The target is a DUF2507 domain-containing protein.

Target sequence: MSNNNTVFPISQLTDLQSSGAGYDILRYLGLPELLGAESNTLLYFLGRNLARKFEFDSLEDIAHLFEQLGWGYLEIIKEKKETITFQLMSDALVQRLKAPIDTEFRLEAGFLAEAFQRIDNSDCECTEEINRKLFLVQFTIHRV

Starting minibinder sequence: SRDQIALGAMERAFERFKSLGVDPEYIDEKASMAQSIVANGEPEAEEKRANILEEVLAYIASQ

Predicted structure:
């Protein structure tokens, strides 16, 4: 039985906020630089582990948490037997993709994989594709 | 395997941490713990390894 999680009620996150570029610098520059060449692999697993610290009852809960974490507005755009595709958009995401920093969404992909796995009760992995023409990200959950 | 891929990535990041000045004895201890989790086939291995990585990152931040 896992009891290493510090479970946060989603409603208690509304008072946590930051302003300025601090989050973006730490998340997209600082942490990957510390982790080095393996950052994309490790960020995925850190994202999965971060999701274990929250409880999710529905896709709506996951989407609300994405908004509260500043990651953007998440919606389903396609649902098939073996996959489900989400789209992530926000004004902040547009600015991150235009900025002179290397953006990736490995943390968010890992988070979504774990969160969806928990509601779906099946083993899930997530891949992502950045659409730089439309300034959005698509996440595909793969049931394995 | 997913466990082997994650362990390898962690070990390479740990070597980077040592090159950045993190106490090598501390890092080697945490690497040994992660290696044992995989070698013993422990349940919840992914979560246990990720917890070790989080602990190391917190240690670095406290220095």
């Amino acid at each position: 039985m896992s009891n290493n999680n510090t479970v946060f009620p989603i409603s208690q996150l509304t008072d946590l906020q930051s302003s300025g570029a601090g989050y973006d610098i730490l998340r997209y520059l600082g942490l990957p630089e510390l982790l080095g060449a393996e950052s994309n692999t490790l960020l995925y697993f850190l994202g999965r582990n971060l999701a274990r610290k929250f409880e999710f009852d529905s896709l709506e809960d996951i989407a609300h948490l994405f908004e509260q974490l500043g990651w953007g507005y998440l919606e389903i755009i396609k649902e098939k037997k073996e996959t489900i595709t989400f789209q992530l958009m926000s004004d902040a995401l547009v600015q991150r993709l235009k900025a002179p920093i290397d953006t990736e969404f490995r943390l968010e992909a890992g988070f979504l994989a774990e969160a969806f796995q928990r509601i779906d009760n099946s083993d899930c992995e997530c891949t992502e594709e950045i659409n730089r023409k439309l300034f959005l990200v698509q996440f595909t959950i793969h049931r394995v | 395997s997913r466990d082997q891929i994650a362990l390898g990535a962690m070990e390479r990041a740990f070597e980077r941490f040592k090159s950045l000045g993190v106490d090598p004895e501390y890092i080697d201890e945490k690497a040994s713990m992660a290696q044992s989790i995989v070698a013993n086939g422990e349940p919840e291995a992914e979560e246990k390894r990720a917890n070790i990585l989080e602990e190391v990152l917190a240690y670095i931040a406290s220095q």

All structures and changes in binding described here are computed predictions, not measurements.

## Variant 1: I5E

Binder I5, in helix 1, only grazes target T41. With glutamate in its place, the design is predicted to bind more weakly, so isoleucine stays. E5 finds no lasting partner, and may bring a charge to the edge of the interface with nothing to offset it.

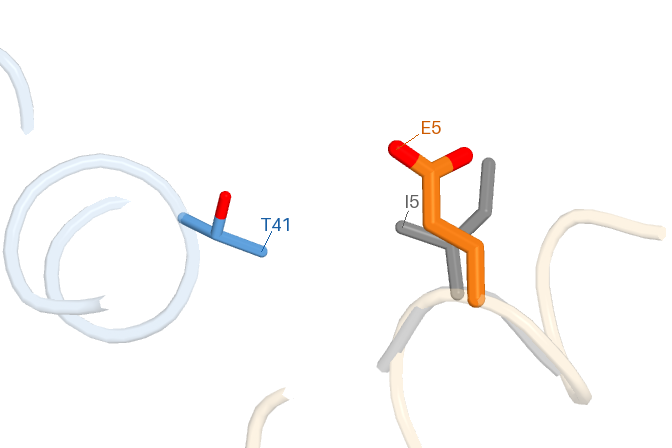
I5E beside target T41, with the old side chain in gray, the new one in orange and target residues in blue. Dashes in these pictures mark polar contacts in a single prediction; a bond that most other predictions lack is treated as absent in the text.

## Variant 2: L20F

Farther along helix 1, L20 brushes target L34. Phenylalanine here is expected to hurt badly and is dropped. The ring does rest against target L34, but binder F17 loses its contact with target L35, suggesting that the added bulk displaces a useful neighbor.

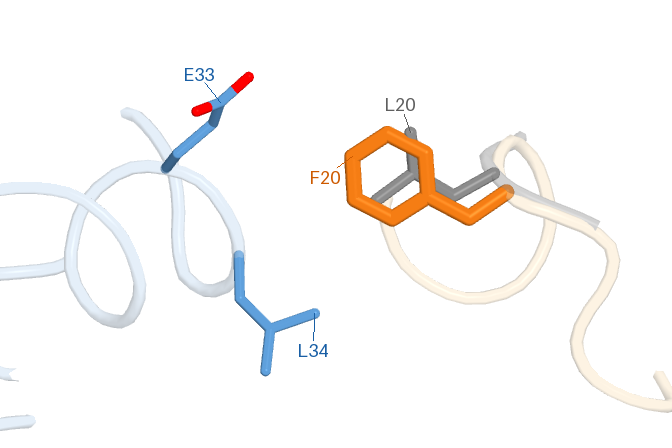
L20F with target E33 and L34.

## Variant 3: A9F

The small A9 of helix 1 nestles among target E38, T41 and L42. Changing it to phenylalanine makes the design far less likely to bind, by the model, and alanine is retained. No reliable bound arrangement emerges, probably because a space that fits a methyl group cannot hold a ring.

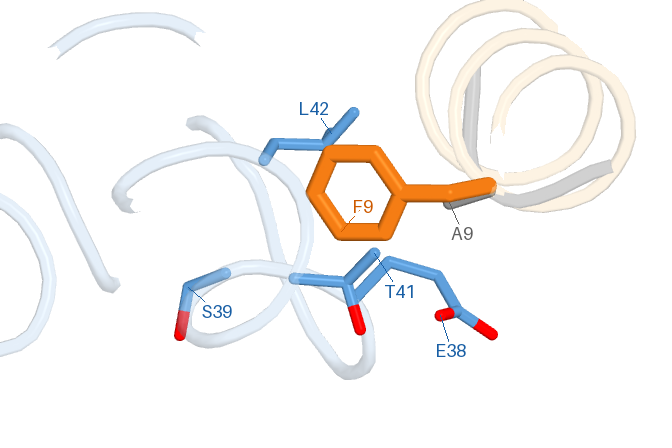
A9F laid onto the earlier design's pose, with target E38, S39, T41 and L42.

## Variant 4: E29A

This mutation removes a charge from helix 2, where E29 has no consistent contact with the target. Predicted binding is about the same, and the mutation is not kept. Alanine makes no contact either, as fits a position away from the interface.

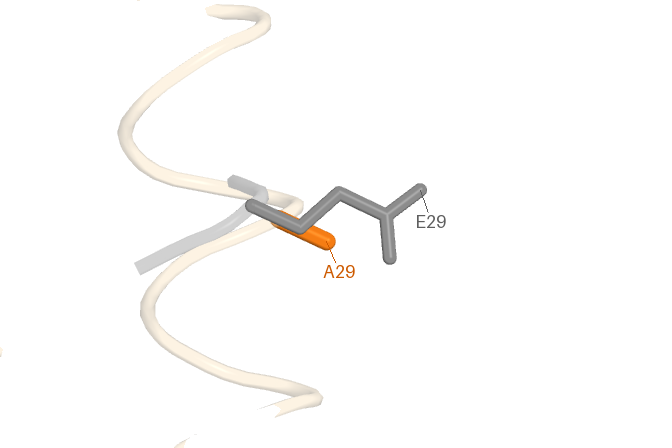
E29A, with no target residue close enough to draw.

## Variant 5: L20Y

Tyrosine now replaces binder L20 and its glancing contact with target L34. The variant is predicted to bind much more weakly and is set aside. Y20 lies against target L34 and hydrogen-bonds to the backbone of target E33. These contacts do not explain the loss, though the similar result with phenylalanine suggests that rings fit poorly here.

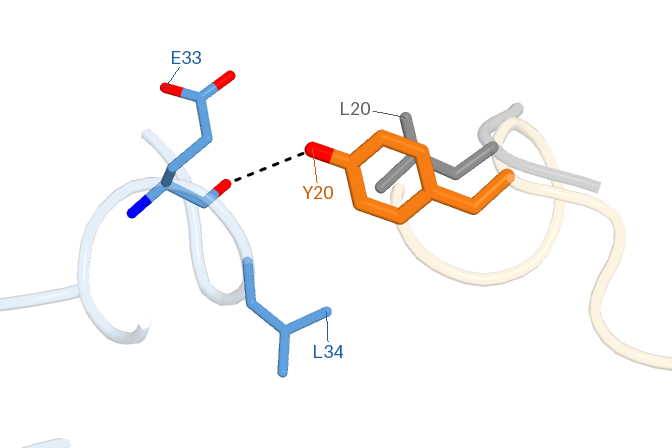
L20Y with target E33 and L34.

## Variant 6: E15A

E15 sits in helix 1 without engaging the target. Trimming it to alanine is expected neither to help nor to hurt, and A15 also stays out of contact. The starting sequence remains the best design so far.

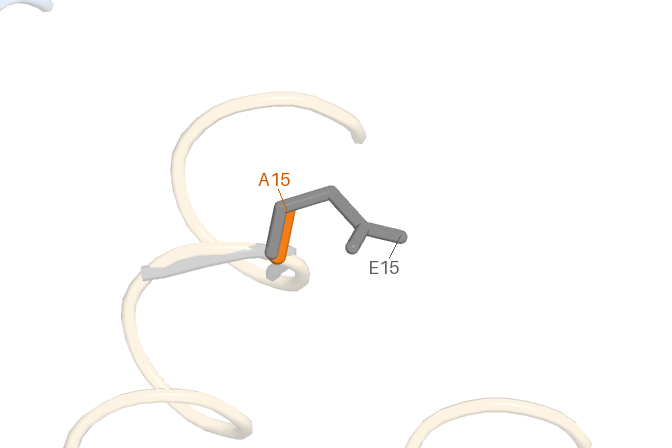
E15A, with no target residue near enough to show.

## Variant 7: A6L

In helix 1, A6 lies against the ring of target F45. With leucine there, the design is predicted to bind more tightly and becomes the best design so far. L6 keeps the same partner, and its larger nonpolar side chain probably covers more of the ring. A6L is carried forward.

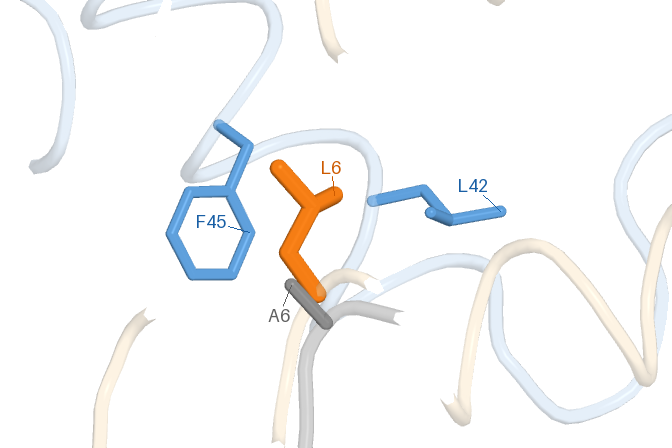
A6L with target L42 and F45.

## Variant 8: L53Y

From helix 3, L53 presses against target L42 and L46. By the model, a tyrosine here leaves the design far less likely to bind, so leucine stays. The variant cannot be placed on the target with confidence. A larger ring with a polar hydroxyl presumably fits badly into this cluster of leucines.

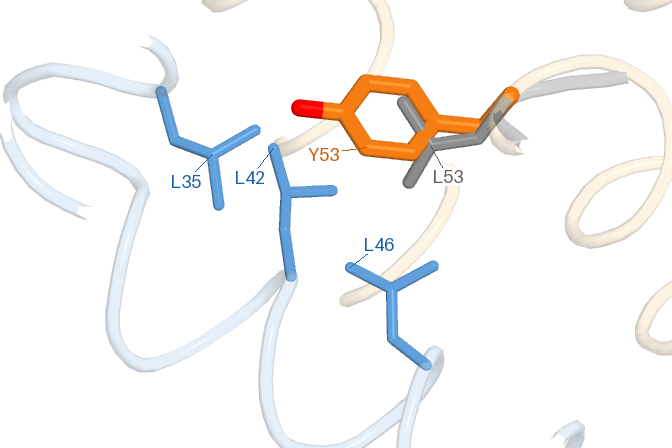
L53Y laid onto the earlier design's pose, with target L35, L42 and L46.

## Variant 9: E46D

Binder E46, in helix 3, leans on target F45 and forms salt bridges with target R48 and R52, while lying near the like-charged target E114. Shortening it to aspartate is expected to hurt greatly, and glutamate is kept. D46 holds only the bridge to target R52. The charge is unchanged, so the loss likely comes from shorter reach.

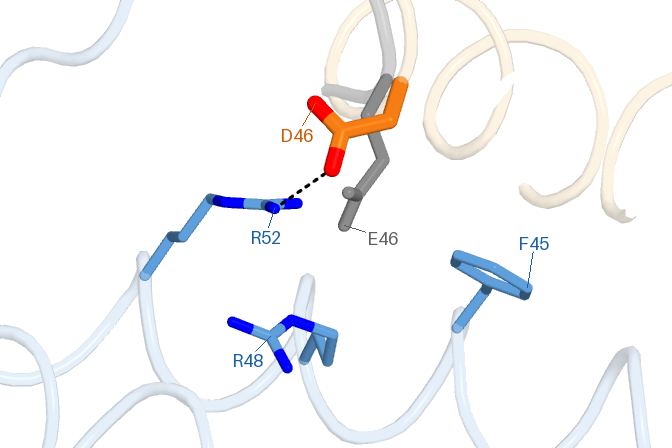
E46D with target F45, R48 and R52.

## Variant 10: L20K

This mutation puts lysine in place of binder L20, which lightly touches target L34. Predicted binding hardly moves, and the best design so far keeps its leucine. K20 skims target E33, while binder L57 gains a contact with target L35. A flexible chain can perhaps bend out of the way where the two rings could not.

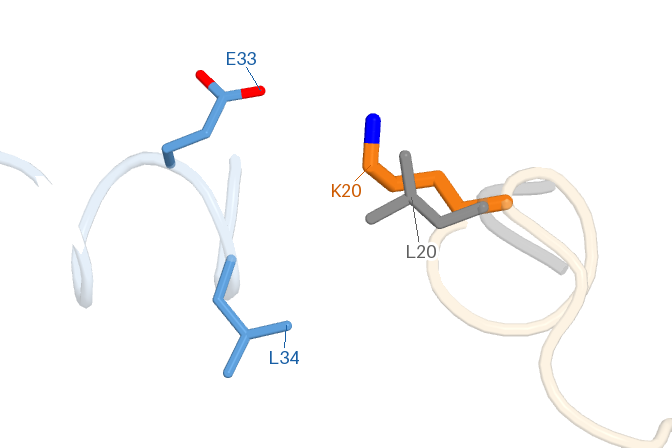
L20K with target E33 and L34.

## Variant 11: M10F

M10, in helix 1, makes only faint contact with target L42. The phenylalanine variant is predicted to bind much more weakly and is discarded. Both F10 and binder A50 now meet target F45, but binder R2 no longer does. The new ring may disrupt the existing fit around that target residue.

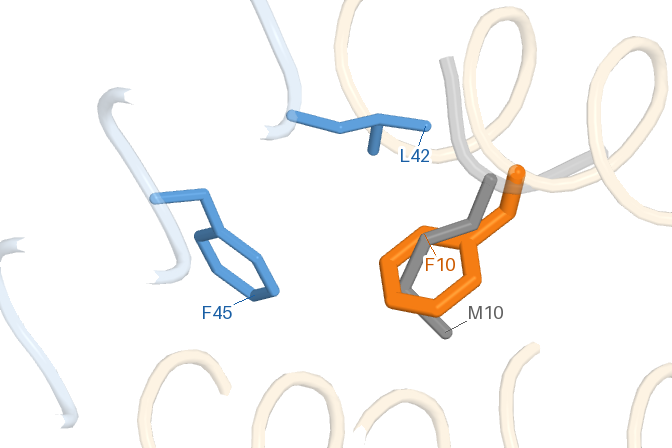
M10F with target L42 and F45.

## Variant 12: A13Y

A13 of helix 1 just reaches target L35 and L42. Swapping it for tyrosine makes binding far less likely, by the model, and alanine stays. There is no trustworthy pose from which to read new contacts. The light touch of alanine probably does not mean there is room for a ring.

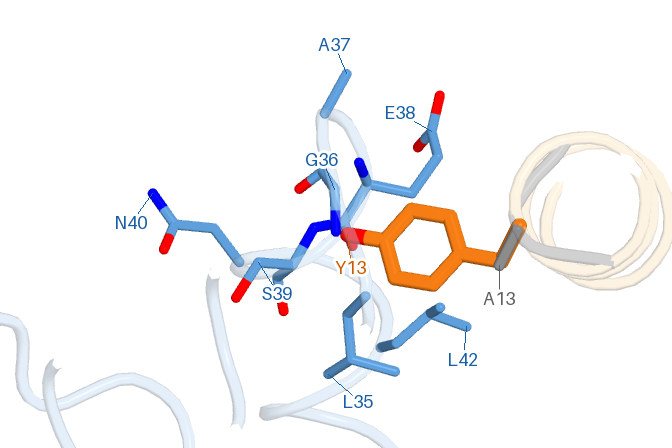
A13Y laid onto the earlier design's pose, with target residues L35 through N40 and L42.

## Variant 13: L57Y

In helix 3, L57 sits against target L46. Tyrosine at this position is expected to hurt severely and is not adopted. The bound arrangement becomes uncertain. As at binder position 53, a bulky, polar-tipped side chain seems a poor match for the target's leucines.

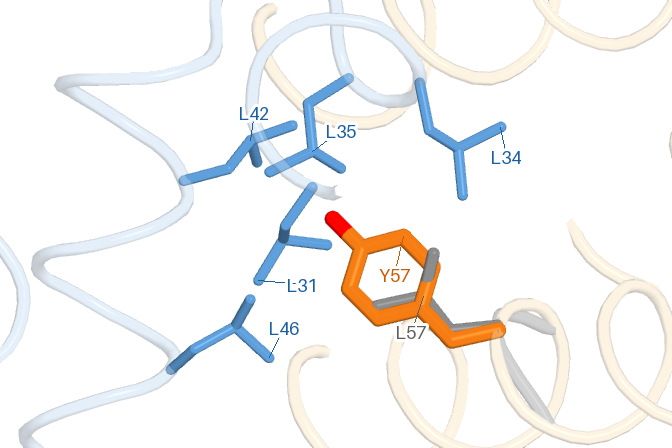
L57Y laid onto the earlier design's pose, with target L31, L34, L35, L42 and L46.

## Variant 14: N51H

Binder N51, in helix 3, hydrogen-bonds to target N49. With histidine instead, the design is about as likely to bind, by the model, so asparagine remains. H51 gives up that bond and contacts target N3, while binder R2 settles against target R48. Either the changes offset each other or the bond contributes little.

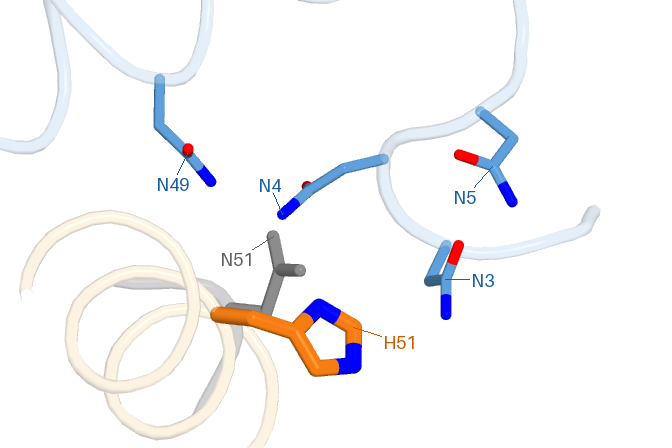
N51H with target N3, N4, N5 and N49.

## Variant 15: N51Y

Tyrosine replaces the same binder asparagine, the hydrogen-bond partner of target N49. This variant is predicted to bind far more weakly and is dropped. Y51 rests on target N4 instead. Histidine also lost the hydrogen bond without a predicted penalty, so tyrosine's greater size is the likelier cause.

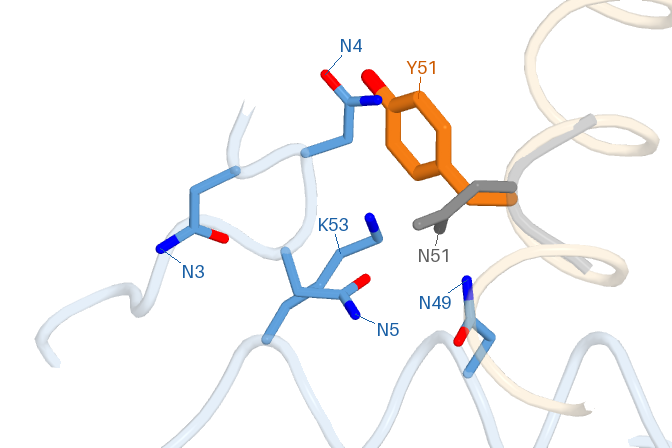
N51Y with target N3, N4, N5, N49 and K53.

## Variant 16: E15A

Binder E15, still without a steady target partner, is changed to alanine in the design carrying A6L. The result is predicted to bind more tightly and becomes the best design so far. A15 stays clear of the target, although binder R2 gains contact with target R48. The contacts do not explain why a mutation that was neutral earlier is now favored.

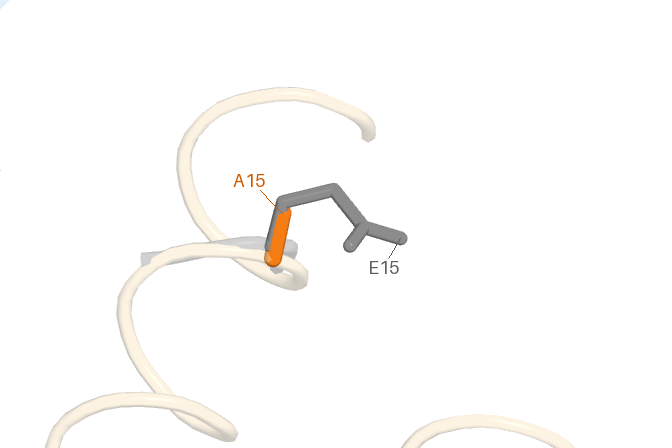
E15A, with no target residue within drawing distance.

## The final design

The overall best design combines A6L and E15A, and is predicted to bind much more tightly than the start, with a confidently modelled interface.

Final sequence: SRDQILLGAMERAFARFKSLGVDPEYIDEKASMAQSIVANGEPEAEEKRANILEEVLAYIASQ

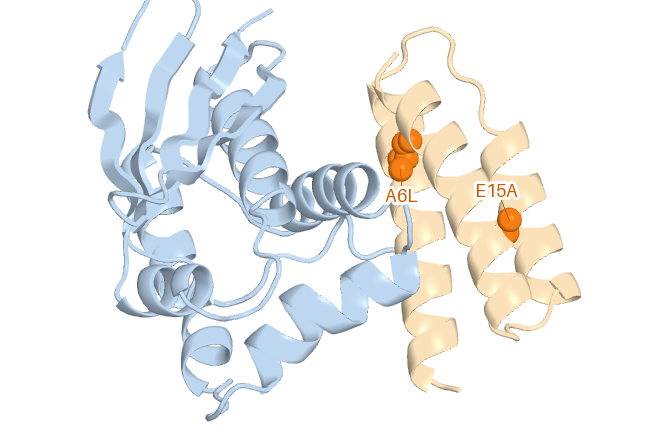
The final complex, with the target in pale blue, the binder in pale orange and the side chains from A6L and E15A as orange spheres.

The predictions favor a binder that lays helices 1 and 3 across the target's nonpolar L34, L35, L42, F45 and L46. On helix 1, they prefer leucine over alanine at position 6, against target F45, and small side chains at 9 and 13, while binder F17 covers target L34 and L35. On helix 3, leucines suit positions 53 and 57, and binder I60 meets target L34.

Polar contacts surround this core. Binder position 46 is best served by glutamate, long enough to reach both target R48 and R52. Binder R2 pairs with target D123 and E125, binder R12 with target E38, binder R16 with target E33, and binder E54 with target K53, though no variant tests these four positions. Binder position 20 accepts leucine or lysine, and 51 accepts asparagine or histidine. Alanine at 15 is favored alongside L6, for unclear reasons.

The predictions argue against glutamate at binder position 5, a shorter acid at 46 and, most consistently, large aromatic side chains at 9, 10, 13, 20, 51, 53 and 57, even where the ring makes new contacts.